# An antibody Fv against a bacterial endonuclease

The target is a bacterial endonuclease, an enzyme that cuts within nucleic acid strands. The sequence used here may be just one domain of the protein.

Target sequence: METEDCKGYIYILTTKDNNVLYIGSTVDLKRRLRQHKNGHTIFTHKYHLSKLVWYQEFASISNARIREKQMKKWNRQWKINIINKLNPHWTDLDL

Starting Fv: VH: QVQLQQPGAELVKPGASVKLSCKASGYTFTKYNMHWVKQRPGHGLEWIGEIALLLDAANYNEKIQKKATLTADKSSSTAFMQLSSLTSEDSAVYYCARQEGLDGIDVWGAGTTVTVSS VL: DILLTQSPAILSVSPGERVSFSCRASQSVDDLLHWYQQRTNGSPRLLIKYASELASGIPSRFSGSGSGTDFTLSINSVESEDIANYYCQQSLSVTDTFGSGTKLEIK

Here is the predicted structure of the unmutated complex.
């Protein structure tokens, strides 16, 4: 069973046309993605941010949140780079 | 426990192809990307490419043109690299190594020594 | 393409001395720079990730620092088993790159 500081995830959502990138973090990736798809998050629903193009698991949610803050400060090209390394076709990972 | 098993050596003729294997054990194969790295005798490490095992998508070093093709067999947890049109410049040790996302490359195979004999 | 320049090519020190390895990137890689040790006839071994985070199982005499373009690996008291080649690697760009390496020798 997980320790007090459980595993965490960082993920990147985009639009159908790949023109807006959203970075988030969560302890439960599948549930969080369902919330985005069901319109339970105002920002991502408004901008149609439902395509998952990247994610990473971290041993602790605390580390994931530190990295999330770092990545939110990155320019767009750096975010595109890490997506292209693992998902060059920008396929919806659809978890 | 976590291991990447590679054959020790392959002897091939110039102009031929070779398919190198990398069998993973002790972890969830599709959770990590698999990298392939070349090292010629007396030289440093040269990144060949990586395969995203969840998506079966490969990304290659743009400077290493048509030598390598990366594939995997998820049912056997084995990654493969096929090298074609071999020359003496392709004689090297080839490593497979795993990485998750932004982390460093934490587990390396022992490497396969490919010798292209004249 | 991000070029990683390692200097010097060879470091020669006595046991117990402190030694530092330099890696410079041609453009910023934030802290996405990692350090590896490769002993003769061995596979590379991850030492430092994210510029300064010690990898699992690595002795505390190893440390890393830097961000952006200038990075340093240090061994605060060199031991004989530290004879190896040391490489930096960045993972920010689509094409990963390794530095040319620094060889550590013990006198």
């Amino acid at each position: 069973m997980e320790t007090e500081d459980c595993k965490g995830y960082i993920y990147i959502l985009t639009t159908k046309d790949n023109n807006v990138l959203y970075i988030g973090s969560t302890v439960d990736l599948k549930r969080r993605l369902r919330q985005h798809k069901n319109g339970h998050t105002i920002f991502t629903h408004k901008y149609h941010l439902s395509k998952l193009v990247w994610y990473q698991e971290f041993a602790s949610i605390s580390n994931a949140r530190i990295r999330e803050k770092q990545m939110k400060k990155w320019n767009r090209q750096w975010k595109i780079n890490i997506i292209n390394k693992l998902n060059p076709h920008w396929t919806d990972l659809d978890l | 426990q976590v291991q990447l098993q590679q054959p020790g050596a392959e002897l091939v003729k110039p102009g031929a192809s070779v398919k190198l294997s990398c069998k993973a054990s002790g972890y969830t194969f599709t959770k990590y990307n698999m990298h392939w790295v070349k090292q010629r005798p007396g030289h440093g490490l040269e990144w060949i490419g990586e395969i995203a095992l969840l998506l079966d998508a490969a990304n290659y070093n743009e400077k290493i043109q048509k030598k390598a093709t990366l594939t995997a067999d998820k049912s056997s947890s084995t990654a493969f690299m096929q090298l074609s049109s071999l020359t003496s410049e392709d004689s090297a040790v080839y490593y497979c190594a795993r990485q998750e996302g932004l982390d460093g490359i934490d587990v390396w195979g022992a490497g396969t020594t490919v010798t292209v004999s004249s | 393409d991000i070029l990683l320049t390692q200097s010097p090519a060879i470091l020669s020190v006595s046991p117990g001395e402190r030694v530092s390895f330099s890696c410079r990137a041609s453009q910023s890689v934030d802290d996405l720079l990692h350090w590896y040790q490769q002993r003769t006839n061995g596979s590379p071994r991850l030492l430092i990730k994210y510029a300064s985070e010690l990898a699992s199982g690595i002795p505390s005499r190893f440390s890393g620092s830097g961000s952006g373009t200038d990075f340093t690996l240090s061994i605060n008291s060199v031991e004989s088993e530290d004879i190896a080649n040391y490489y930096c690697q960045q993972s920010l760009s689509v094409t990963d790159t390794f530095g040319s390496g620094t060889k550590l020798e013990i006198k």

The site spans a strand from Trp54 to Phe58, a helix bearing Arg67 and Gln70, the loop residue Trp74, and a helix running through Trp78, Asn81, Ile82, Lys85 and Leu86. Asn87, Pro88 and Leu93 lie in the loop beyond.

All structures and outcomes here come from computation, and none has been measured. Antibody residues carry the prefix VH or VL and are numbered sequentially along each chain. Residues without a prefix belong to the target. Each variant is built on the running best and compared with it.

## The tryptophans and the strand

VL D30E + L92P, in CDR-L1 and CDR-L3, reduces predicted binding. VL Asp30 hydrogen bonds to Gln70 and Trp74, while VL Leu92 lies against both Trp74 and Trp78. The longer glutamate loses those hydrogen bonds, and the proline no longer reaches Trp74, though both still touch Trp78. New contacts, including a salt bridge from VL Glu53 to Arg67, do not compensate. Releasing Trp74 is a plausible cause, but either mutation could be responsible.

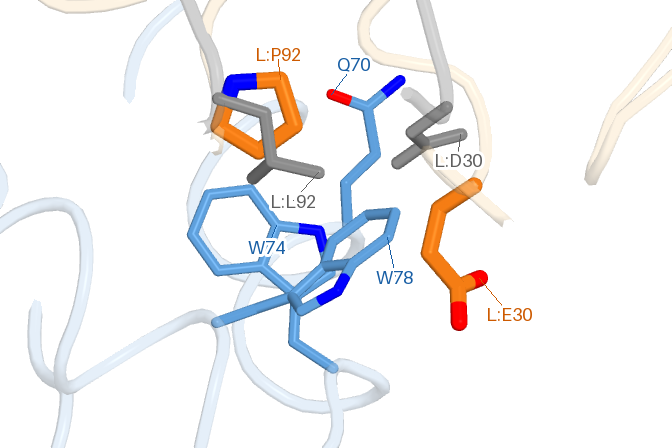
VL D30E + L92P near Gln70, Trp74 and Trp78, with old side chains in gray, new ones in orange and target residues in blue. Each close-up shows one of several predicted models, with close polar atoms joined by dashes; the text goes by what most predictions agree on, which may be fewer bonds.

With VH E100Q in CDR-H3, predicted binding is improved. VH Glu100 hydrogen bonds to the backbone of Glu57, but also places its negative charge near that acidic side chain. Glutamine keeps the backbone bond and the packing against Gln56, so the gain probably comes from relieving charge repulsion. This variant becomes the running best, even though VL Ser93 loses a backbone hydrogen bond to Lys85.

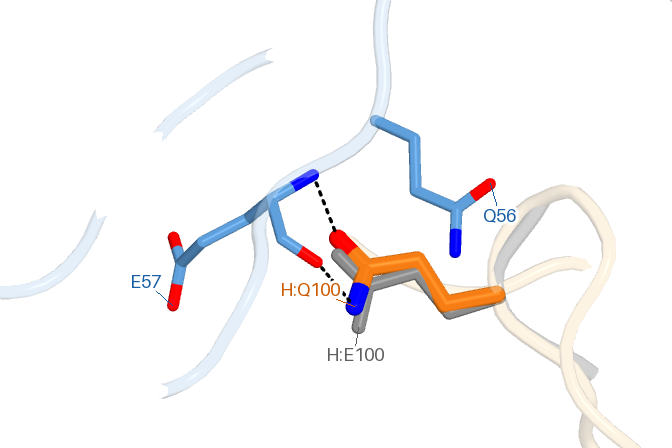
VH E100Q beside the target's Gln56 and Glu57.

Predicted binding is reduced by VL Y50F + L92S. In CDR-L2, phenylalanine rests against Arg67 as the tyrosine does. The serine at VL 92 keeps Trp78 but loses Trp74, and VL Ser28 also comes away from Trp78. The contacts point to the small, polar serine as a poor cover for the indole rings, although the pairing leaves this unproven.

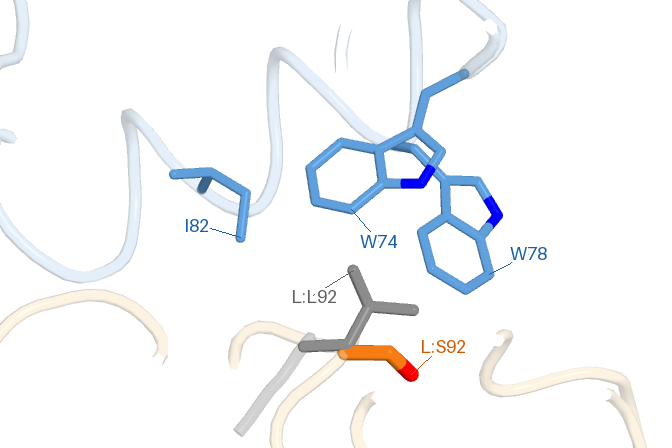
VL L92S with the target's Trp74, Trp78 and Ile82.

VH K31R, in CDR-H1, leaves predicted binding essentially unchanged. Arginine preserves the lysine's salt bridge with Glu57 while packing less against it. Either positive side chain appears to serve, and the running best keeps lysine.

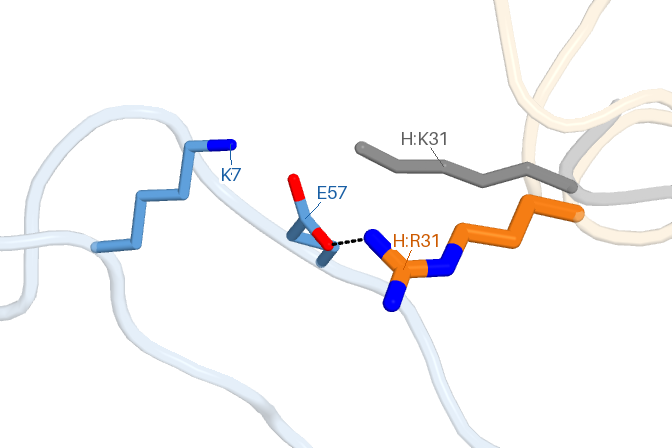
VH K31R near the target's Lys7 and Glu57.

## The helical face

For VL D31T + S93D, predicted binding is about the same. In CDR-L1, threonine replaces the aspartate's salt bridge to Arg67 with a hydrogen bond and still bonds to Gln70. At VL 93, where serine only grazes Asn81 and Lys85, aspartate makes a backbone hydrogen bond to Lys85. The mutations may each be neutral or may offset one another, and neither is kept.

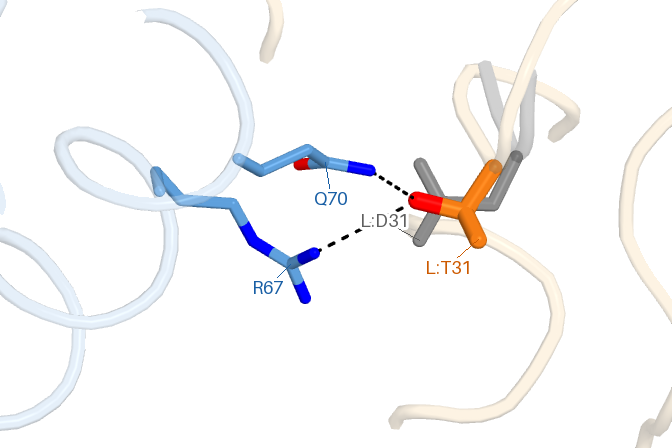
VL D31T facing the target's Arg67 and Gln70.

The pair VH N33V + VL L92P gives reduced predicted binding. VH 33, in CDR-H1, is marginal before and after: asparagine brushes Leu86, and valine brushes Lys85 and Leu86. Proline at VL 92 again gives up Trp74, and VL Ser28 loses Trp78. That makes the proline the likelier cause.

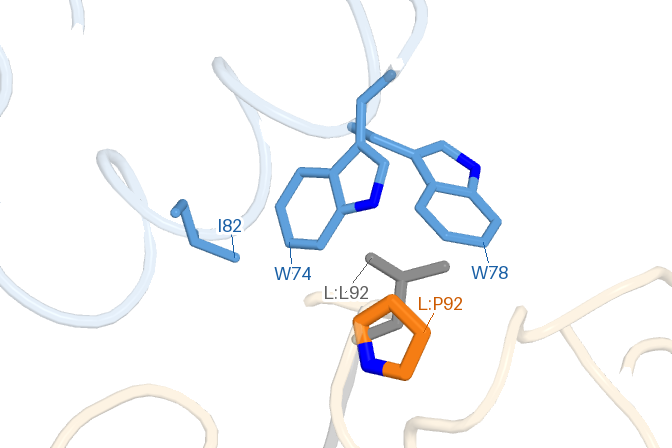
VL L92P with the target's Trp74, Trp78 and Ile82.

VH L55I + VL L92Y sharply reduces predicted binding. In CDR-H2, VH Leu55 reaches both Asn87 and Leu93, whereas the β-branched isoleucine keeps only Asn87. The tyrosine sits against Trp78 and Asn81 and leaves Trp74. VH Leu54 picks up Leu93, but VH Ala52 loses Leu86 and VL Val94 loses Asn81. Disturbing two hydrophobic patches at once may explain the size of the drop.

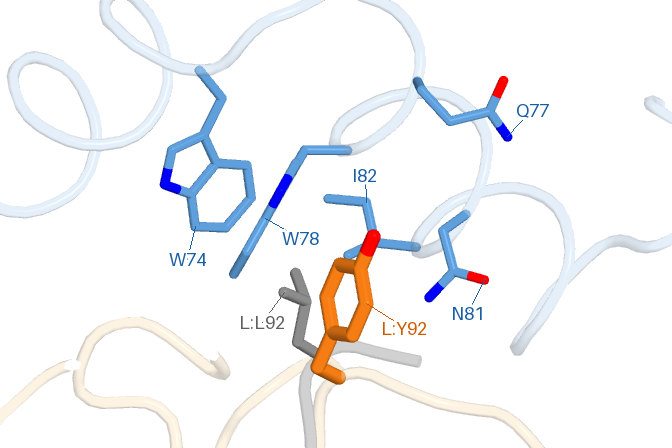
VL L92Y among the target's Trp74, Gln77, Trp78, Asn81 and Ile82.

## The heavy chain along the strand

Predicted binding is effectively unchanged with VH Q100I + VL D96A. Isoleucine loses the glutamine's bond to the Glu57 backbone and only skims Gln56. Alanine in CDR-L3 gives up the aspartate's salt bridge with Lys85. The contacts do not explain why these losses cost so little, but neither interaction appears indispensable. The running best stays as it is.

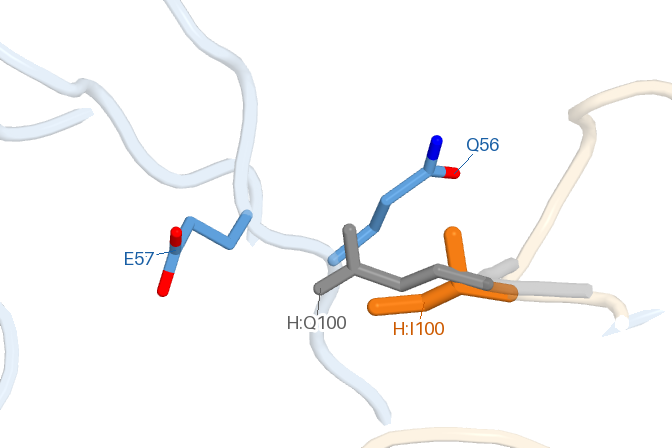
VH Q100I beside the target's Gln56 and Glu57.

VH L54A + D103M, in CDR-H2 and CDR-H3, lowers predicted binding. VH Leu54 rests on Tyr55, and the shorter alanine makes no lasting contact. Methionine at VH 103 remains as peripheral as the aspartate. VH Gln100 also loses its hold on Gln56 and the Glu57 backbone, so the penalty may reflect a general loosening along the strand.

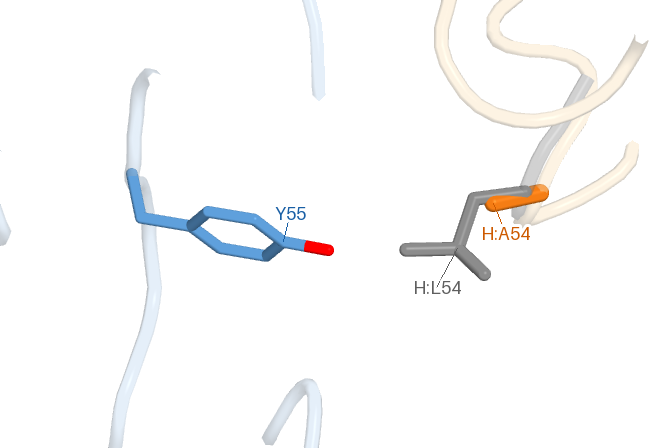
VH L54A near the target's Tyr55.

With VH G101F, predicted binding stays about level. This CDR-H3 glycine hardly meets Trp54 and Gln56, while phenylalanine packs against Trp54, Lys85 and Leu86. VH Leu54 gains Leu86, but VH Leu102 loses Ile82. The ring fits, though it may only trade one hydrophobic contact for another, and it is not retained.

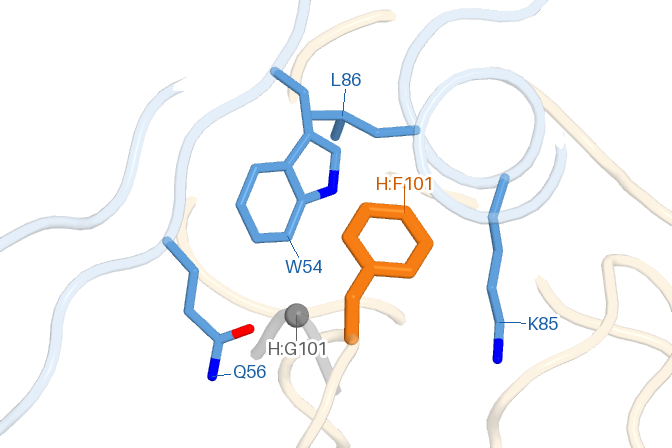
VH G101F among the target's Trp54, Gln56, Lys85 and Leu86.

VH D103F also leaves predicted binding essentially unchanged. The aspartate only brushes Gln56, whereas phenylalanine lies against Phe58, and VH Leu102 gains packing on Gln56. The added aromatic contact brings no evident benefit, so the aspartate stays.

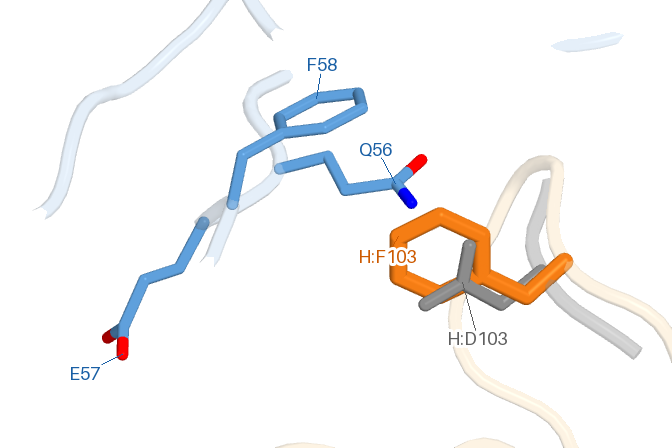
VH D103F along the target's Gln56, Glu57 and Phe58.

Combining VH N33I + G101F makes no clear difference to predicted binding. Isoleucine exchanges the asparagine's faint contact with Leu86 for a faint one with Lys85. The phenylalanine packs against Trp54, Gln56, Lys85 and Leu86 and makes a backbone hydrogen bond to Gln56, while VH Leu102 loses its own. Again the ring seems to redistribute interactions, and the variant is set aside.

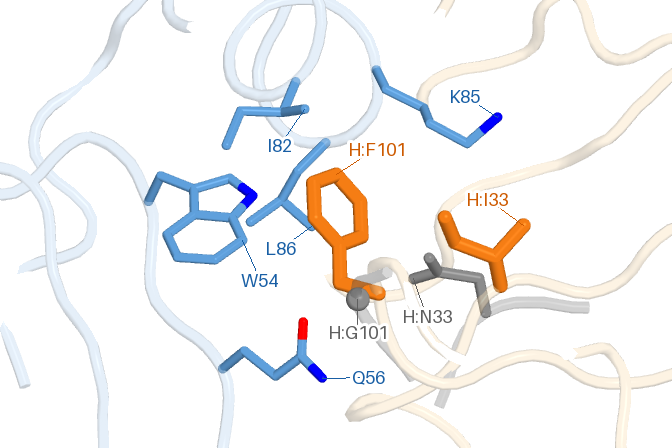
VH N33I + G101F near the target's Trp54, Gln56, Ile82, Lys85 and Leu86.

Predicted binding falls with VH Q100F. The ring lies against Gln56 and Glu57 but lacks the glutamine's bond to the Glu57 backbone, and a new hydrogen bond from VH Asp103 to Gln56 does not make up the difference. Since the isoleucine variant loses the same backbone bond at no net cost, the ring's bulk against this polar stretch may be part of the problem.

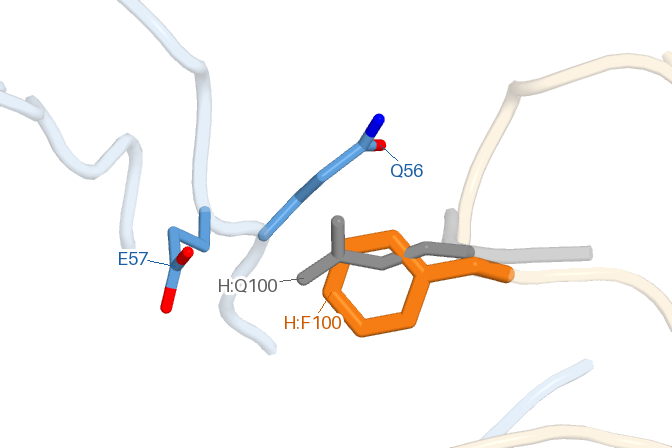
VH Q100F beside the target's Gln56 and Glu57.

VH G101A + VL S93R reduces predicted binding. Alanine packs on Trp54 and Gln56, which glycine only grazes, but VH Gln100 loses its bond to Glu57. Arginine, like the serine it replaces, has little contact with Asn81 and Lys85. A positive charge near Lys85 could be unfavorable, or CDR-H3 may have shifted. Simple crowding at VH 101 is unlikely, since phenylalanine is tolerated there.

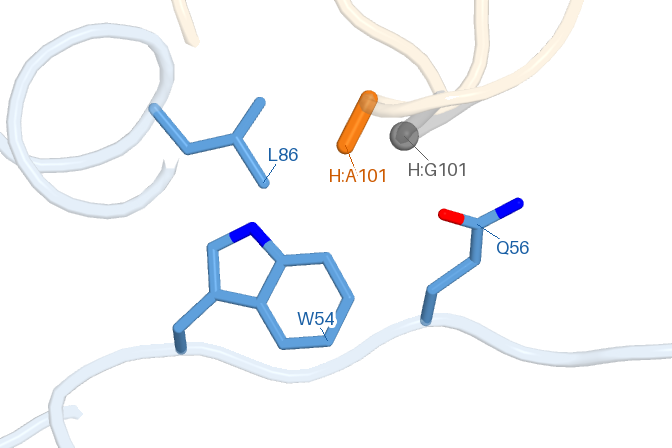
VH G101A near the target's Trp54, Gln56 and Leu86.

## Around Trp74, Lys85 and Leu86

On its own, VL L92N gives reduced predicted binding. Asparagine is close to leucine in size but polar, and it keeps Trp78 while losing Trp74. VH Leu55 gains a contact with Thr91, which does not offset this. The single mutation supports what the proline, serine and tyrosine variants suggest: leucine's shape and hydrophobicity suit a position that spans both tryptophans.

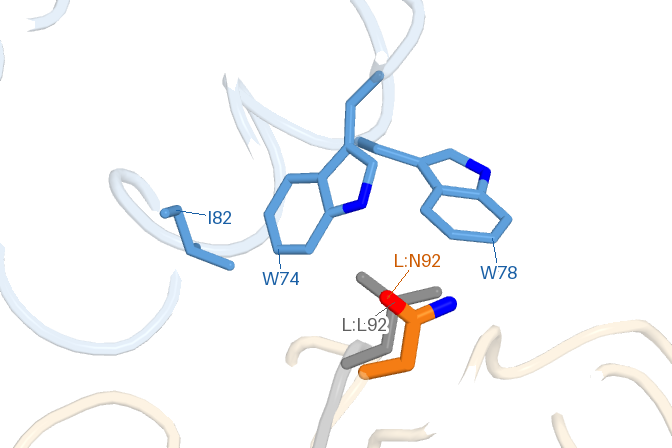
VL L92N with the target's Trp74, Trp78 and Ile82.

Predicted binding is improved by VH D56G + VL S91N, which becomes the running best. VH 56, in CDR-H2, has no persistent target contact as either residue. VL 91, in CDR-L3, only brushes Lys85 before and after. Nearby, VL Ser93 regains its backbone hydrogen bond to Lys85. The benefit may come indirectly through loop shape, and it cannot be assigned to either mutation.

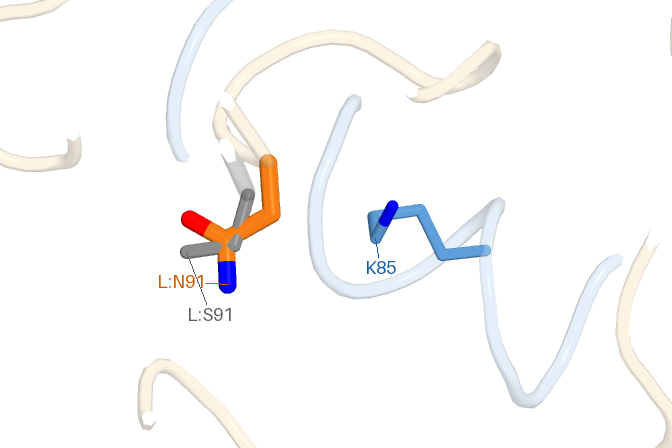
VL S91N near the target's Lys85.

VH A52G + VL L32I improves predicted binding, and both mutations are kept. In CDR-L1, isoleucine packs against Trp74 as leucine does. In CDR-H2, glycine gives up most of the alanine's contact with Leu86, but VH Glu50 and VH Ala57 now pack against that residue, and VH Leu54 reaches Leu93. Removing the methyl group may let the loop settle closer, although the isoleucine could also contribute.

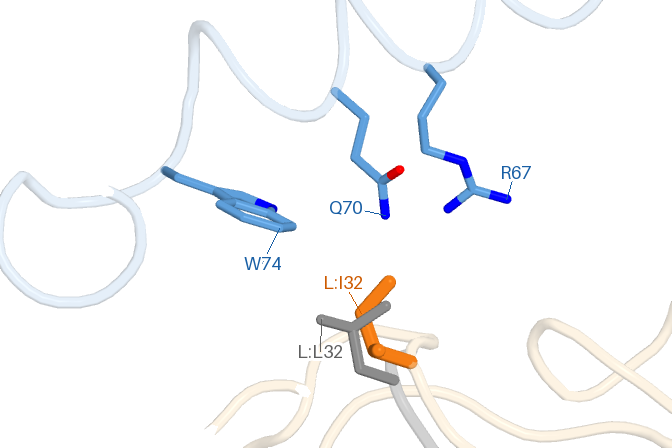
VL L32I near the target's Arg67, Gln70 and Trp74.

## What the target asks of a binder

The best design overall carries VH A52G + D56G + E100Q and VL L32I + S91N. Its predicted binding is greatly improved over the starting Fv, and its interface is modelled with confidence.

Final Fv: VH: QVQLQQPGAELVKPGASVKLSCKASGYTFTKYNMHWVKQRPGHGLEWIGEIGLLLGAANYNEKIQKKATLTADKSSSTAFMQLSSLTSEDSAVYYCARQQGLDGIDVWGAGTTVTVSS VL: DILLTQSPAILSVSPGERVSFSCRASQSVDDILHWYQQRTNGSPRLLIKYASELASGIPSRFSGSGSGTDFTLSINSVESEDIANYYCQQNLSVTDTFGSGTKLEIK

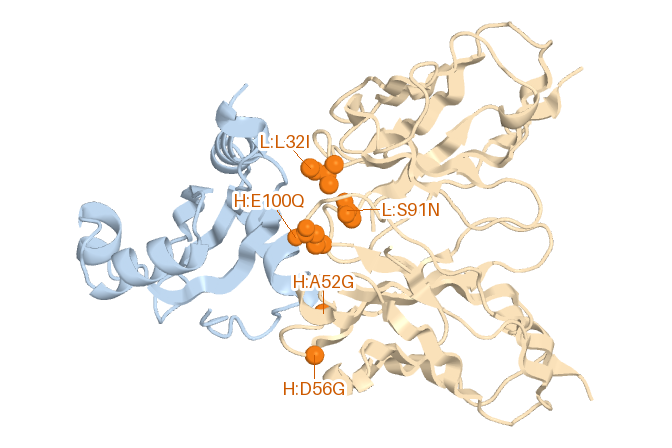
The final complex, with the target in pale blue, the Fv in pale orange and side chains that differ from the start as orange spheres.

The predictions favor aliphatic side chains against the target's tryptophans. The firmest case is VL Leu92, which spans Trp74 and Trp78: every variant that replaces it loses Trp74 at that position and has reduced predicted binding. VL Ile32 also covers Trp74, and VH Leu102 lies against Trp54 and Trp74, though it is never varied. VL Asp30 supplies hydrogen bonds to Gln70 and Trp74 that glutamate fails to keep.

Along the strand, Glu57 is best met by neutral glutamine at VH 100, with lysine or arginine at VH 31. Around Leu86 and Leu93, the favored CDR-H2 has leucines at VH 54 and 55 and glycines at VH 52 and 56, although these positions are only tested in pairs.

In the final model, Lys85 forms salt bridges with VH Glu50 and VL Asp96 and hydrogen bonds involving the backbone at VL Asn91 and VL Ser93, while Arg67 pairs with VL Asp31. Variants lacking either VL aspartate hold their predicted binding, so these two charges appear negotiable.

The predictions argue against an acid or a bulky aromatic ring at VH 100, and against proline, polar residues or tyrosine at VL 92. Phenylalanine at VH 101 or 103 is tolerated, but its extra packing brings no predicted gain.